Q: The target is bacterial ribonuclease H: MKQVDIFTDGSCLGNPGPGGWAAVLRYAGTQKELGGGFSGTTNNRMEILAVIEGLEALQEPCTVNLYTDSQYVRNAVEKKWLDSWQRNGWKTAARKPVKNKDLWLRLLPLLARHTVKFHWVRGHSGHPENELCDTIARGHASRGGLPPDTQAAG

The starting minibinder is: QPPNGPFQDKVTSPQDEYERVTILTDPDGRRRRVRRVWKRDPSSPSGELELVEEEEEELPNLHQQ

In silico complex, binder last:
């Protein structure tokens, strides 16, 4: 399997508000920078979407080193929340619908297709690729003409 | 060997409108920027997103001063 490094970040101006996402993929000296934005979204949605977009950009199963500073994504993966939600019908402990289910459902088949190793990085800690992702995500969040995130509740 | 390595440009978003900006940098430093916009046509039998805008531009090489 090919080995790919993927760096991701999400940004949102307000809560909710205009937001942006970014992913940077590196393979054998080739670099692919992805980005986009939405006029009304959340930081957590942009962080999950960046991971989805990075993995979706792969045309074949890969071994992936994926870098994110998202505590929300980290908790969902490391604390086995995704596993629990699949078993319990996507409900929280309070029996309310899990937020961002639409994005989690897109992520799950990607995690099954690839061999993904998550690397939890601290934001603004001198990782150039994550700093590039931050710049791209904030750039999209700050521009006009953004499409709506119709799946964002409220 | 695909010219983009293991990469593709595919959309699976449930949104009615989606925009993605991509910059691809080759090992020799050549850079291309592509902006794509997809929109869902409500009259389409499939209801899938359709590519409605595509702009491509070659950028300066990273080795330029």
């Amino acid at each position: 399997m090919k080995q790919v490094d993927i760096f991701t970040d999400g940004s949102c101006l307000g809560n909710p508000g205009p937001g942006g996402w970014a992913a940077v993929l590196r393979y054998a000296g080739t670099q692919k920078e992805l980005g986009g934005g939405f006029s009304g979204t959340t930081n957590n949605r942009m962080e999950i979407l960046a991971v989805i977009e990075g993995l979706e950009a792969l045309q074949e199963p890969c071994t992936v080193n994926l870098y994110t500073d998202s505590q929300y994504v980290r908790n969902a993966v490391e604390k086995k929340w995704l596993d629990s939600w699949q078993r319990n019908g996507w409900k929280t402990a309070a029996r309310k619908p899990v937020k961002n289910k639409d994005l989690w459902l897109r992520l799950l088949p990607l995690l099954a297709r690839h061999t993904v190793k998550f690397h939890w990085v601290r934001g603004h800690s001198g990782h150039p690729e994550n700093e590039l992702c931050d710049t791209i995500a904030r750039g999209h969040a700050s521009r006009g003409g953004l499409p709506p995130d119709t799946q964002a509740a409220g | 060997q695909p010219p983009n390595g293991p990469f593709q440009d595919k959309v699976t978003s449930p949104q009615d409108e989606y925009e993605r900006v991509t910059i691809l940098t080759d090992p020799d430093g050549r850079r291309r920027r592509v902006r794509r916009v997809w929109k869902r046509d409500p009259s389409s039998p499939s209801g899938e997103l359709e590519l409605v805008e595509e702009e491509e531009e070659e950028l300066p090489n990273l080795h330029q001063q």

All effects described here are judged at the interface of computed structures, not measured.

What does Pro6→Asn/Gln8→Asn/Thr12→Asp/Pro27→Glu do to the binder?

A: The modelled interaction gets much weaker, and no reliable pose emerges. In the starting design these loop residues all touch the target: Pro6 rests against its Lys2, Tyr27 and Glu60, Gln8 hydrogen-bonds to its backbone around Glu56 to Leu58, Thr12 bonds to its Glu56, and Pro27 meets its Gly29. Asp12 might repel that glutamate, but no substitution can be singled out.

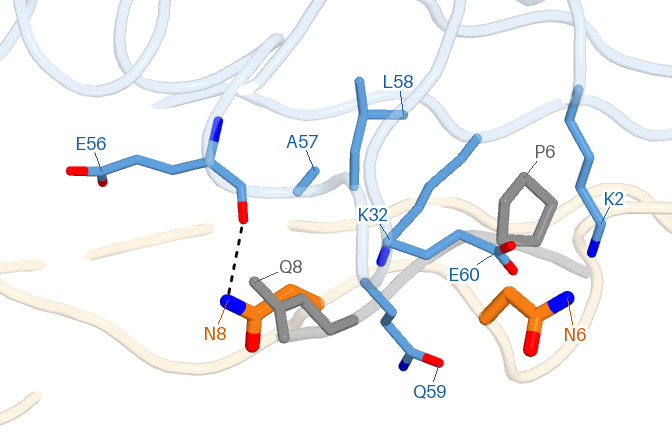
Gln8→Asn and Pro6→Asn near target Lys2, Lys32 and Glu56 to Glu60, with old side chains gray, new ones orange and target residues blue. The close-ups each come from a single predicted structure, whose polar contacts are dashed; the text counts only contacts that most of the models share.

Q: What about Phe7→Met alone?

A: It is predicted to be severely damaging. Binder Phe7 lies in a loop against target Leu25, Lys32 and Leu58, and with methionine the binder has no dependable placement. A flexible chain probably fills this greasy patch less well than a flat ring.

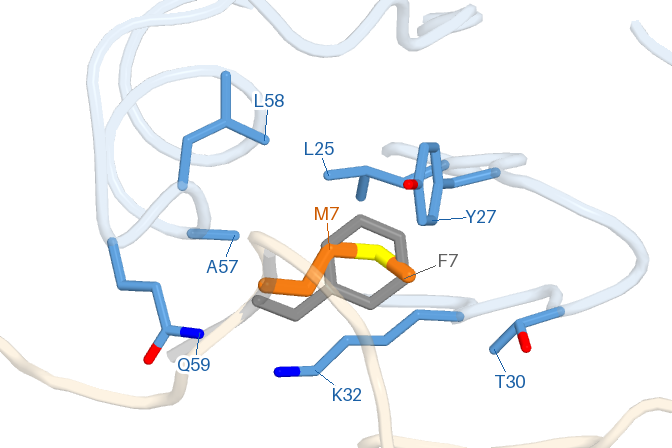
Phe7→Met beside target Leu25, Lys32 and Leu58.

Q: And Gln1→His/Phe7→Val/Pro14→Ser/Thr25→Asp?

A: Predicted binding is far weaker, with the pose uncertain. Binder Gln1 only grazes the target, but Pro14 leans on target Arg106, and Thr25, in the first strand, pairs backbones with target Gln31. Losing the Phe7 ring is a plausible cause, though not a separable one.

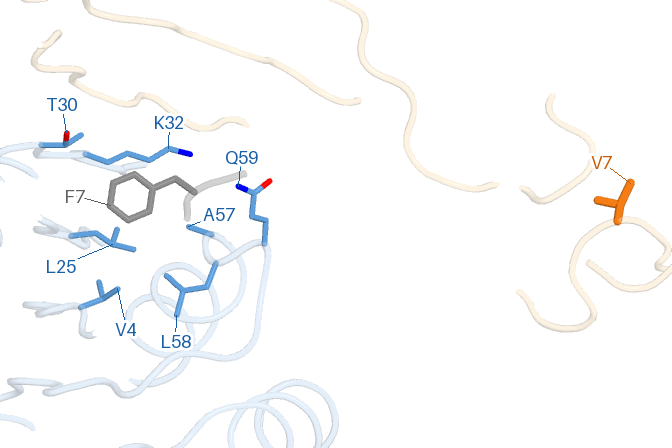
Phe7→Val, overlaid on the baseline pose, near target Leu25, Lys32 and Leu58.

Q: How does Phe7→Met/Asp9→Gln/Gln15→Asn/Thr25→Ser fare?

A: This mutant is predicted to be strongly deleterious and finds no trustworthy pose. Binder Asp9 has no stable contact to lose, while Gln15 hydrogen-bonds to target Asp149 and Thr150, which a shorter amide might not reach. Phe7→Met is very damaging by itself, so little can be learned about the others.

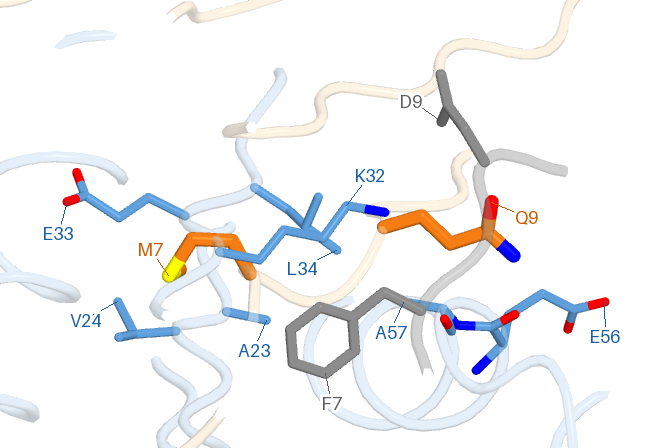
Phe7→Met and Asp9→Gln, overlaid on the baseline pose, near target Lys32, Glu56 and Ala57.

Q: What happens with just Pro6→Asn?

A: The modelled interaction gets far weaker, leaving no credible pose. Binder Pro6 nestles against target Lys2, Tyr27 and Glu60 and shares a backbone hydrogen bond with target Gln59. In this arrangement, the ring probably provides both a nonpolar surface and loop stiffness that asparagine lacks.

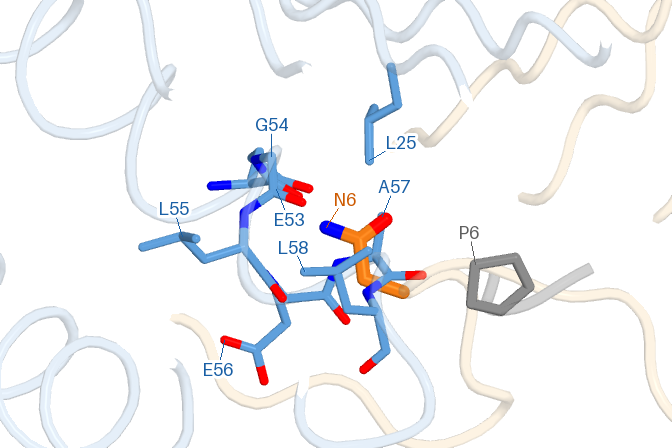
Pro6→Asn, overlaid on the baseline pose, with target Leu25 and Glu53 to Leu58.

Q: What comes of Phe7→Tyr/Lys10→Ile/Tyr18→Trp/Pro27→Gly?

A: Predicted binding is weaker, and the placement is unreliable. Binder Lys10 only brushes target Glu56, whereas Tyr18, in the first strand, sits against target Phe38 and hydrogen-bonds to target Glu53. Tryptophan removes that hydroxyl, Tyr7 adds one beside a nonpolar patch, and Gly27 may loosen its loop. Any of these could contribute.

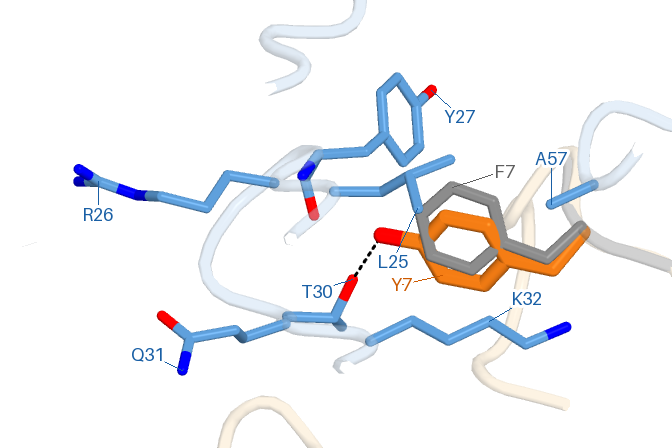
Phe7→Tyr near target Leu25, Tyr27 and Lys32.

Q: Does Asn61→Thr make a difference?

A: It is predicted to be neutral, so the baseline remains the starting design. Neither residue makes a lasting target contact from this loop near the binder's C-terminus. A salt bridge appears between binder Asp9 and target Lys32, with no evident benefit.

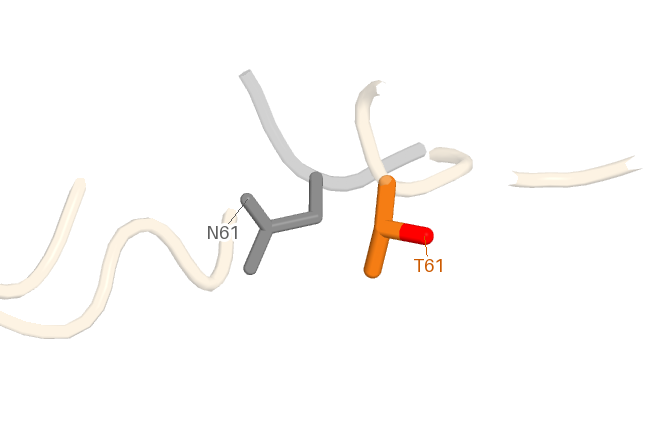
Asn61→Thr, with no target residue close enough to be drawn.

Q: And Tyr18→Pro?

A: The substitution is predicted to be damaging. Proline gives up the tyrosine's contacts with target Phe38 and Glu53, and binder Gln15 loses its hydrogen bonds to target Asp149 and Thr150. Binder Phe7 picks up target Arg26, which does not compensate. Proline suits strands poorly, so the cost may reflect backbone distortion as well as the missing side chain.

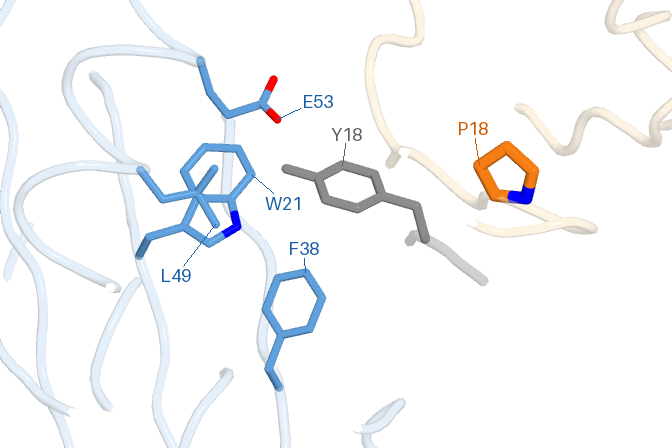
Tyr18→Pro facing target Trp21, Phe38 and Glu53.

Q: What is the result of Asp9→Leu/Tyr18→Leu/Glu19→Asp/Arg20→Gln?

A: The modelled interaction gets much weaker, with no convincing pose. In the baseline, binder Glu19 forms a salt bridge with target Arg143, and binder Arg20 lies against target Trp21 while pairing with target Glu53. Shortening the acid, neutralizing the arginine and removing the Tyr18 ring together probably undo this strand's chemical fit.

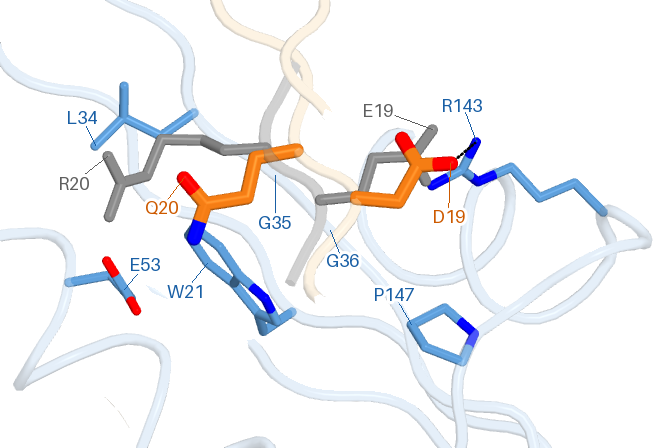
Glu19→Asp and Arg20→Gln near target Trp21, Glu53 and Arg143.

Q: How about Pro6→Asn/Gln8→Leu/Ile23→Glu/Thr25→Ile?

A: Predicted binding is far weaker, and the binder cannot be placed with confidence. Its Ile23 pairs backbones with target Glu33 and rests on that residue, so a glutamate could bring like charges together. Leu8 also lacks a hydrogen-bonding side chain. Still, Pro6→Asn alone is enough for a large loss in this baseline.

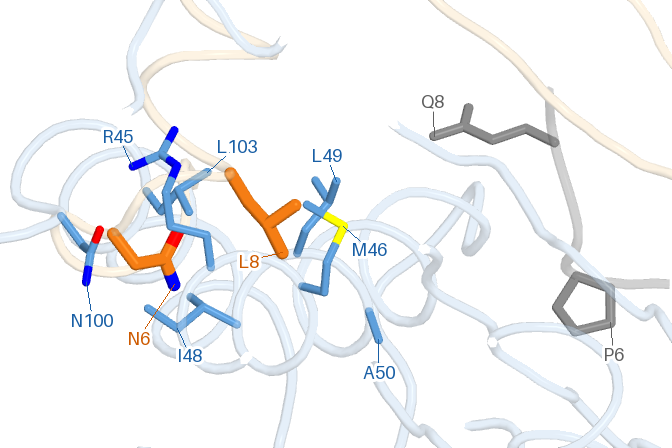
Pro6→Asn and Gln8→Leu, overlaid on the baseline pose, with target Arg45, Leu49 and Leu103.

Q: What does Pro2→Asn/Asn4→Ile/Gln8→Asn/Lys10→Pro do?

A: The modelled interaction gets much stronger, and this mutant becomes the baseline. Binder Asn4 has no regular contact, but Ile4 settles among target Val4, Leu25, Arg26, Tyr27, Thr30 and Gln31, with a backbone hydrogen bond to target Lys32. Binder Asn2 bonds to target Thr30, and binder Gln1 and Pro3 engage target Lys2.

Meanwhile binder Asn8 gives up the glutamine's hydrogen bonds, Phe7 leaves target Leu58, and Pro10, like the lysine, only brushes target Glu56. The N-terminal loop appears to reseat itself with isoleucine as a hydrophobic anchor, although the credit belongs to the substitutions as a group.

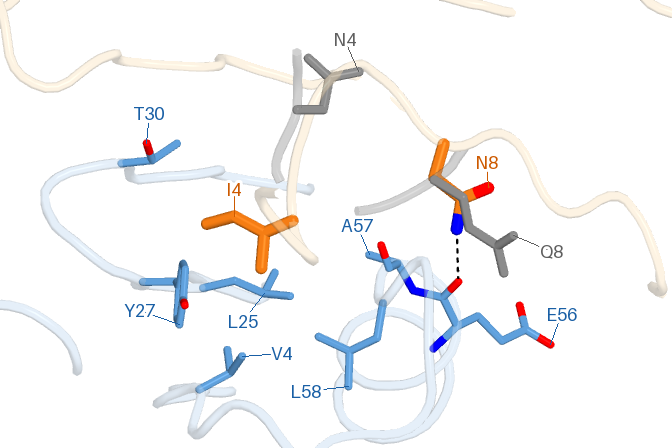
Asn4→Ile and Gln8→Asn, with the earlier binder superimposed, near target Val4, Leu25, Tyr27 and Ala57.

Q: What about Tyr18→Gln/Arg20→Thr/Val21→Thr/Pro27→Tyr?

A: The combination is predicted to be highly deleterious, with no clear pose. It removes the binder side chains that bond to target Glu53 and cover target Phe38 and Trp21. Binder Val21, which pairs backbones with target Gly35 and touches target His140, also turns more polar. The strand probably loses too much of its grip at once.

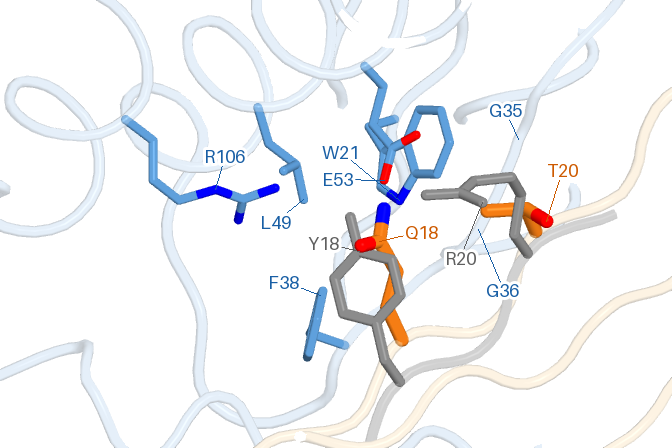
Tyr18→Gln and Arg20→Thr, overlaid on the baseline pose, near target Trp21, Phe38 and Glu53.

Q: And Glu17→Asp?

A: It is predicted to be tolerated, without a gain, so the baseline keeps Glu17. Either acid rests against target Pro147 from the start of the binder's strand, suggesting that this contact does not need the extra length.

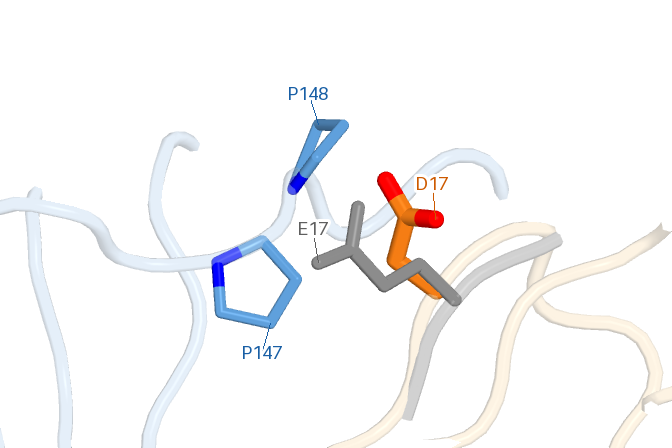
Glu17→Asp beside target Pro147 and Pro148.

Q: How does Gly5→Asp/Glu17→Gln/Arg20→Lys/Pro27→Ile turn out?

A: Predicted binding is weaker. Binder Lys20 preserves the contacts with target Trp21 and Glu53, and Gln17 still meets target Pro147, but Ile27 merely skims the loop around target Gly29. Binder Asp5 gains a backbone hydrogen bond to target Lys32 and, along with Asn8, contacts target Gln59. Binder Ile4 now leans on that lysine but loses its backbone bond to it, and its hold on target Val4 and Arg26. This shift may explain the loss, though its cause is not isolated.

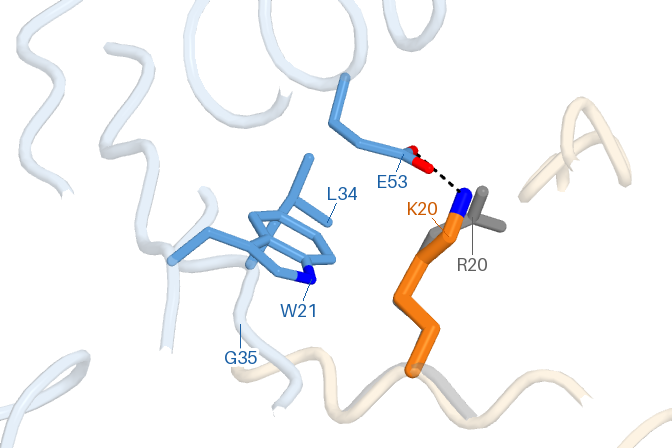
Arg20→Lys near target Trp21 and Glu53.

Q: What happens with Gln1→Lys/Glu19→Leu/Arg20→Glu/Pro27→Leu?

A: The modelled interaction gets far weaker, and the pose becomes doubtful. Binder Leu19 cannot form the salt bridge with target Arg143, and Glu20 puts an acid where the arginine pairs with target Glu53. Poor charge matching is a likely explanation, although the changes beside target Lys2 and Gly29 may add to it.

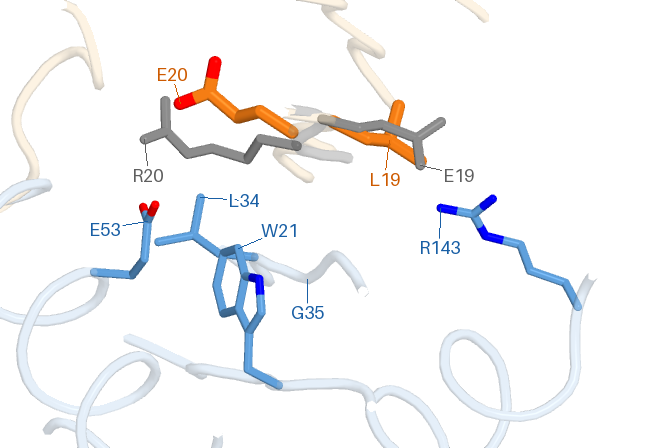
Arg20→Glu and Glu19→Leu, overlaid on the baseline pose, near target Trp21, Glu53 and Arg143.

Q: What is the effect of Asp26→Pro?

A: Predicted binding is essentially unchanged, and the substitution is not kept. Binder Asp26 only grazes target Gly29, and proline lightly touches target Gly29 and Thr30. It probably fits because it sits at the strand's end, past the backbone pairing.

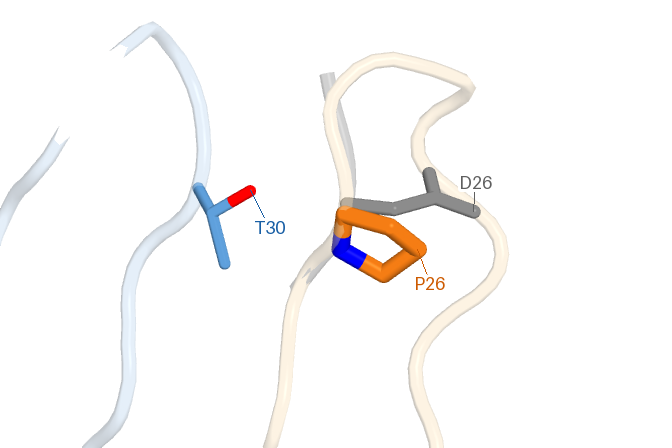
Asp26→Pro near target Thr30.

Q: What does Pro6→Asn do in the current baseline?

A: Here it is predicted to be beneficial, and it is carried forward. In the reseated loop, binder residue 6 makes a backbone hydrogen bond to target Lys32 as either proline or asparagine. Binder Asn2 gains contact with target Tyr27 and Ile4 with target Lys32, while Pro3 and Ile4 leave target Val4, and Ile4 leaves target Gln31. These exchanges do not clearly explain the gain. The contrast with the starting design probably arises because Pro6 no longer fills its original site.

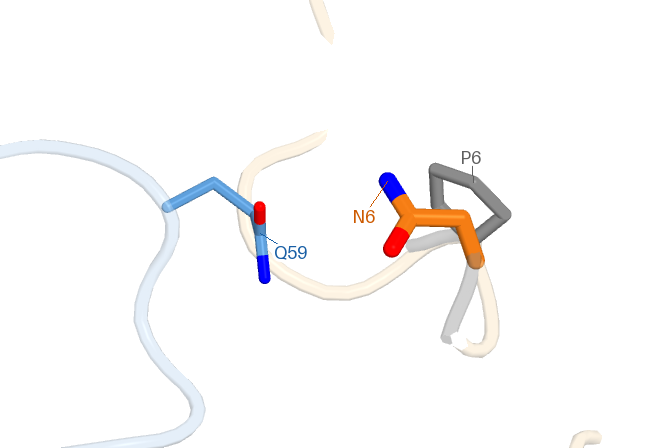
Pro6→Asn near target Gln59.

Q: And Gly5→Leu/Glu17→Ser/Tyr18→His/Thr25→Ala?

A: This mutant is predicted to be very damaging, with no reliable pose. Binder Gly5 has no persistent contact, but leucine could crowd the loop beside Ile4. His18 may not reproduce the tyrosine's fit against target Phe38 and Glu53, and Ala25 is less suited to a strand than threonine. Their shares cannot be separated.

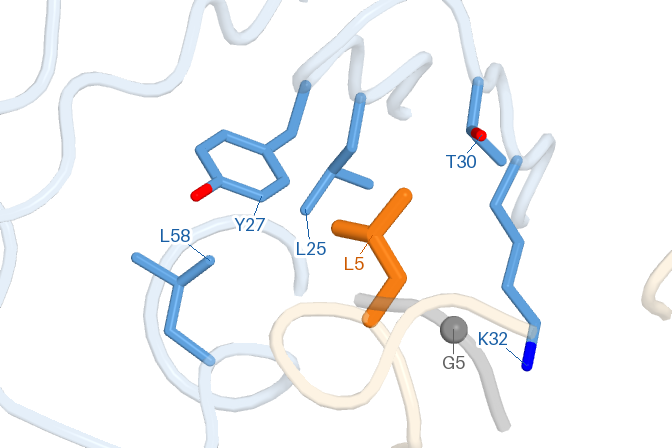
Gly5→Leu near target Leu25, Tyr27 and Lys32.

Q: Which design comes out best overall?

A: The one carrying Pro2→Asn/Asn4→Ile/Pro6→Asn/Gln8→Asn/Lys10→Pro, with a confidently modelled interface and far stronger predicted binding than the start: QNPIGNFNDPVTSPQDEYERVTILTDPDGRRRRVRRVWKRDPSSPSGELELVEEEEEELPNLHQQ

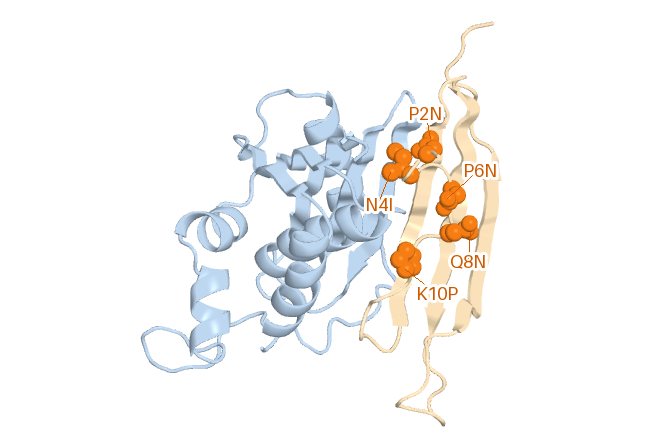
The final complex, with the target pale blue, the binder pale orange and side chains that differ from the start as orange spheres.

Q: What does this target want from a binder?

A: The predictions favor a strand whose residues 21, 23 and 25 pair backbones with target Gly35, Glu33 and Gln31. Just before that stretch, they favor binder Tyr18 against target Phe38 and Glu53, a positive residue at 20 for target Glu53, and an acid at 19 for target Arg143, though the evidence for the charges comes from combined substitutions. Binder Thr12 and Gln15 add hydrogen bonds to target Glu56 and Asp149, respectively.

They also favor nonpolar side chains in the N-terminal loop. In the best design, binder Pro3 occupies the site by target Lys2, Tyr27 and Glu60 that Pro6 holds at the start, and Ile4 covers target Leu25 and Lys32 in place of Phe7. Binder positions 17, 26 and 61 accept the single substitutions tried. The models argue against proline at 18, stripping the strand's charge pairs, and removing a loop anchor without another to take its place.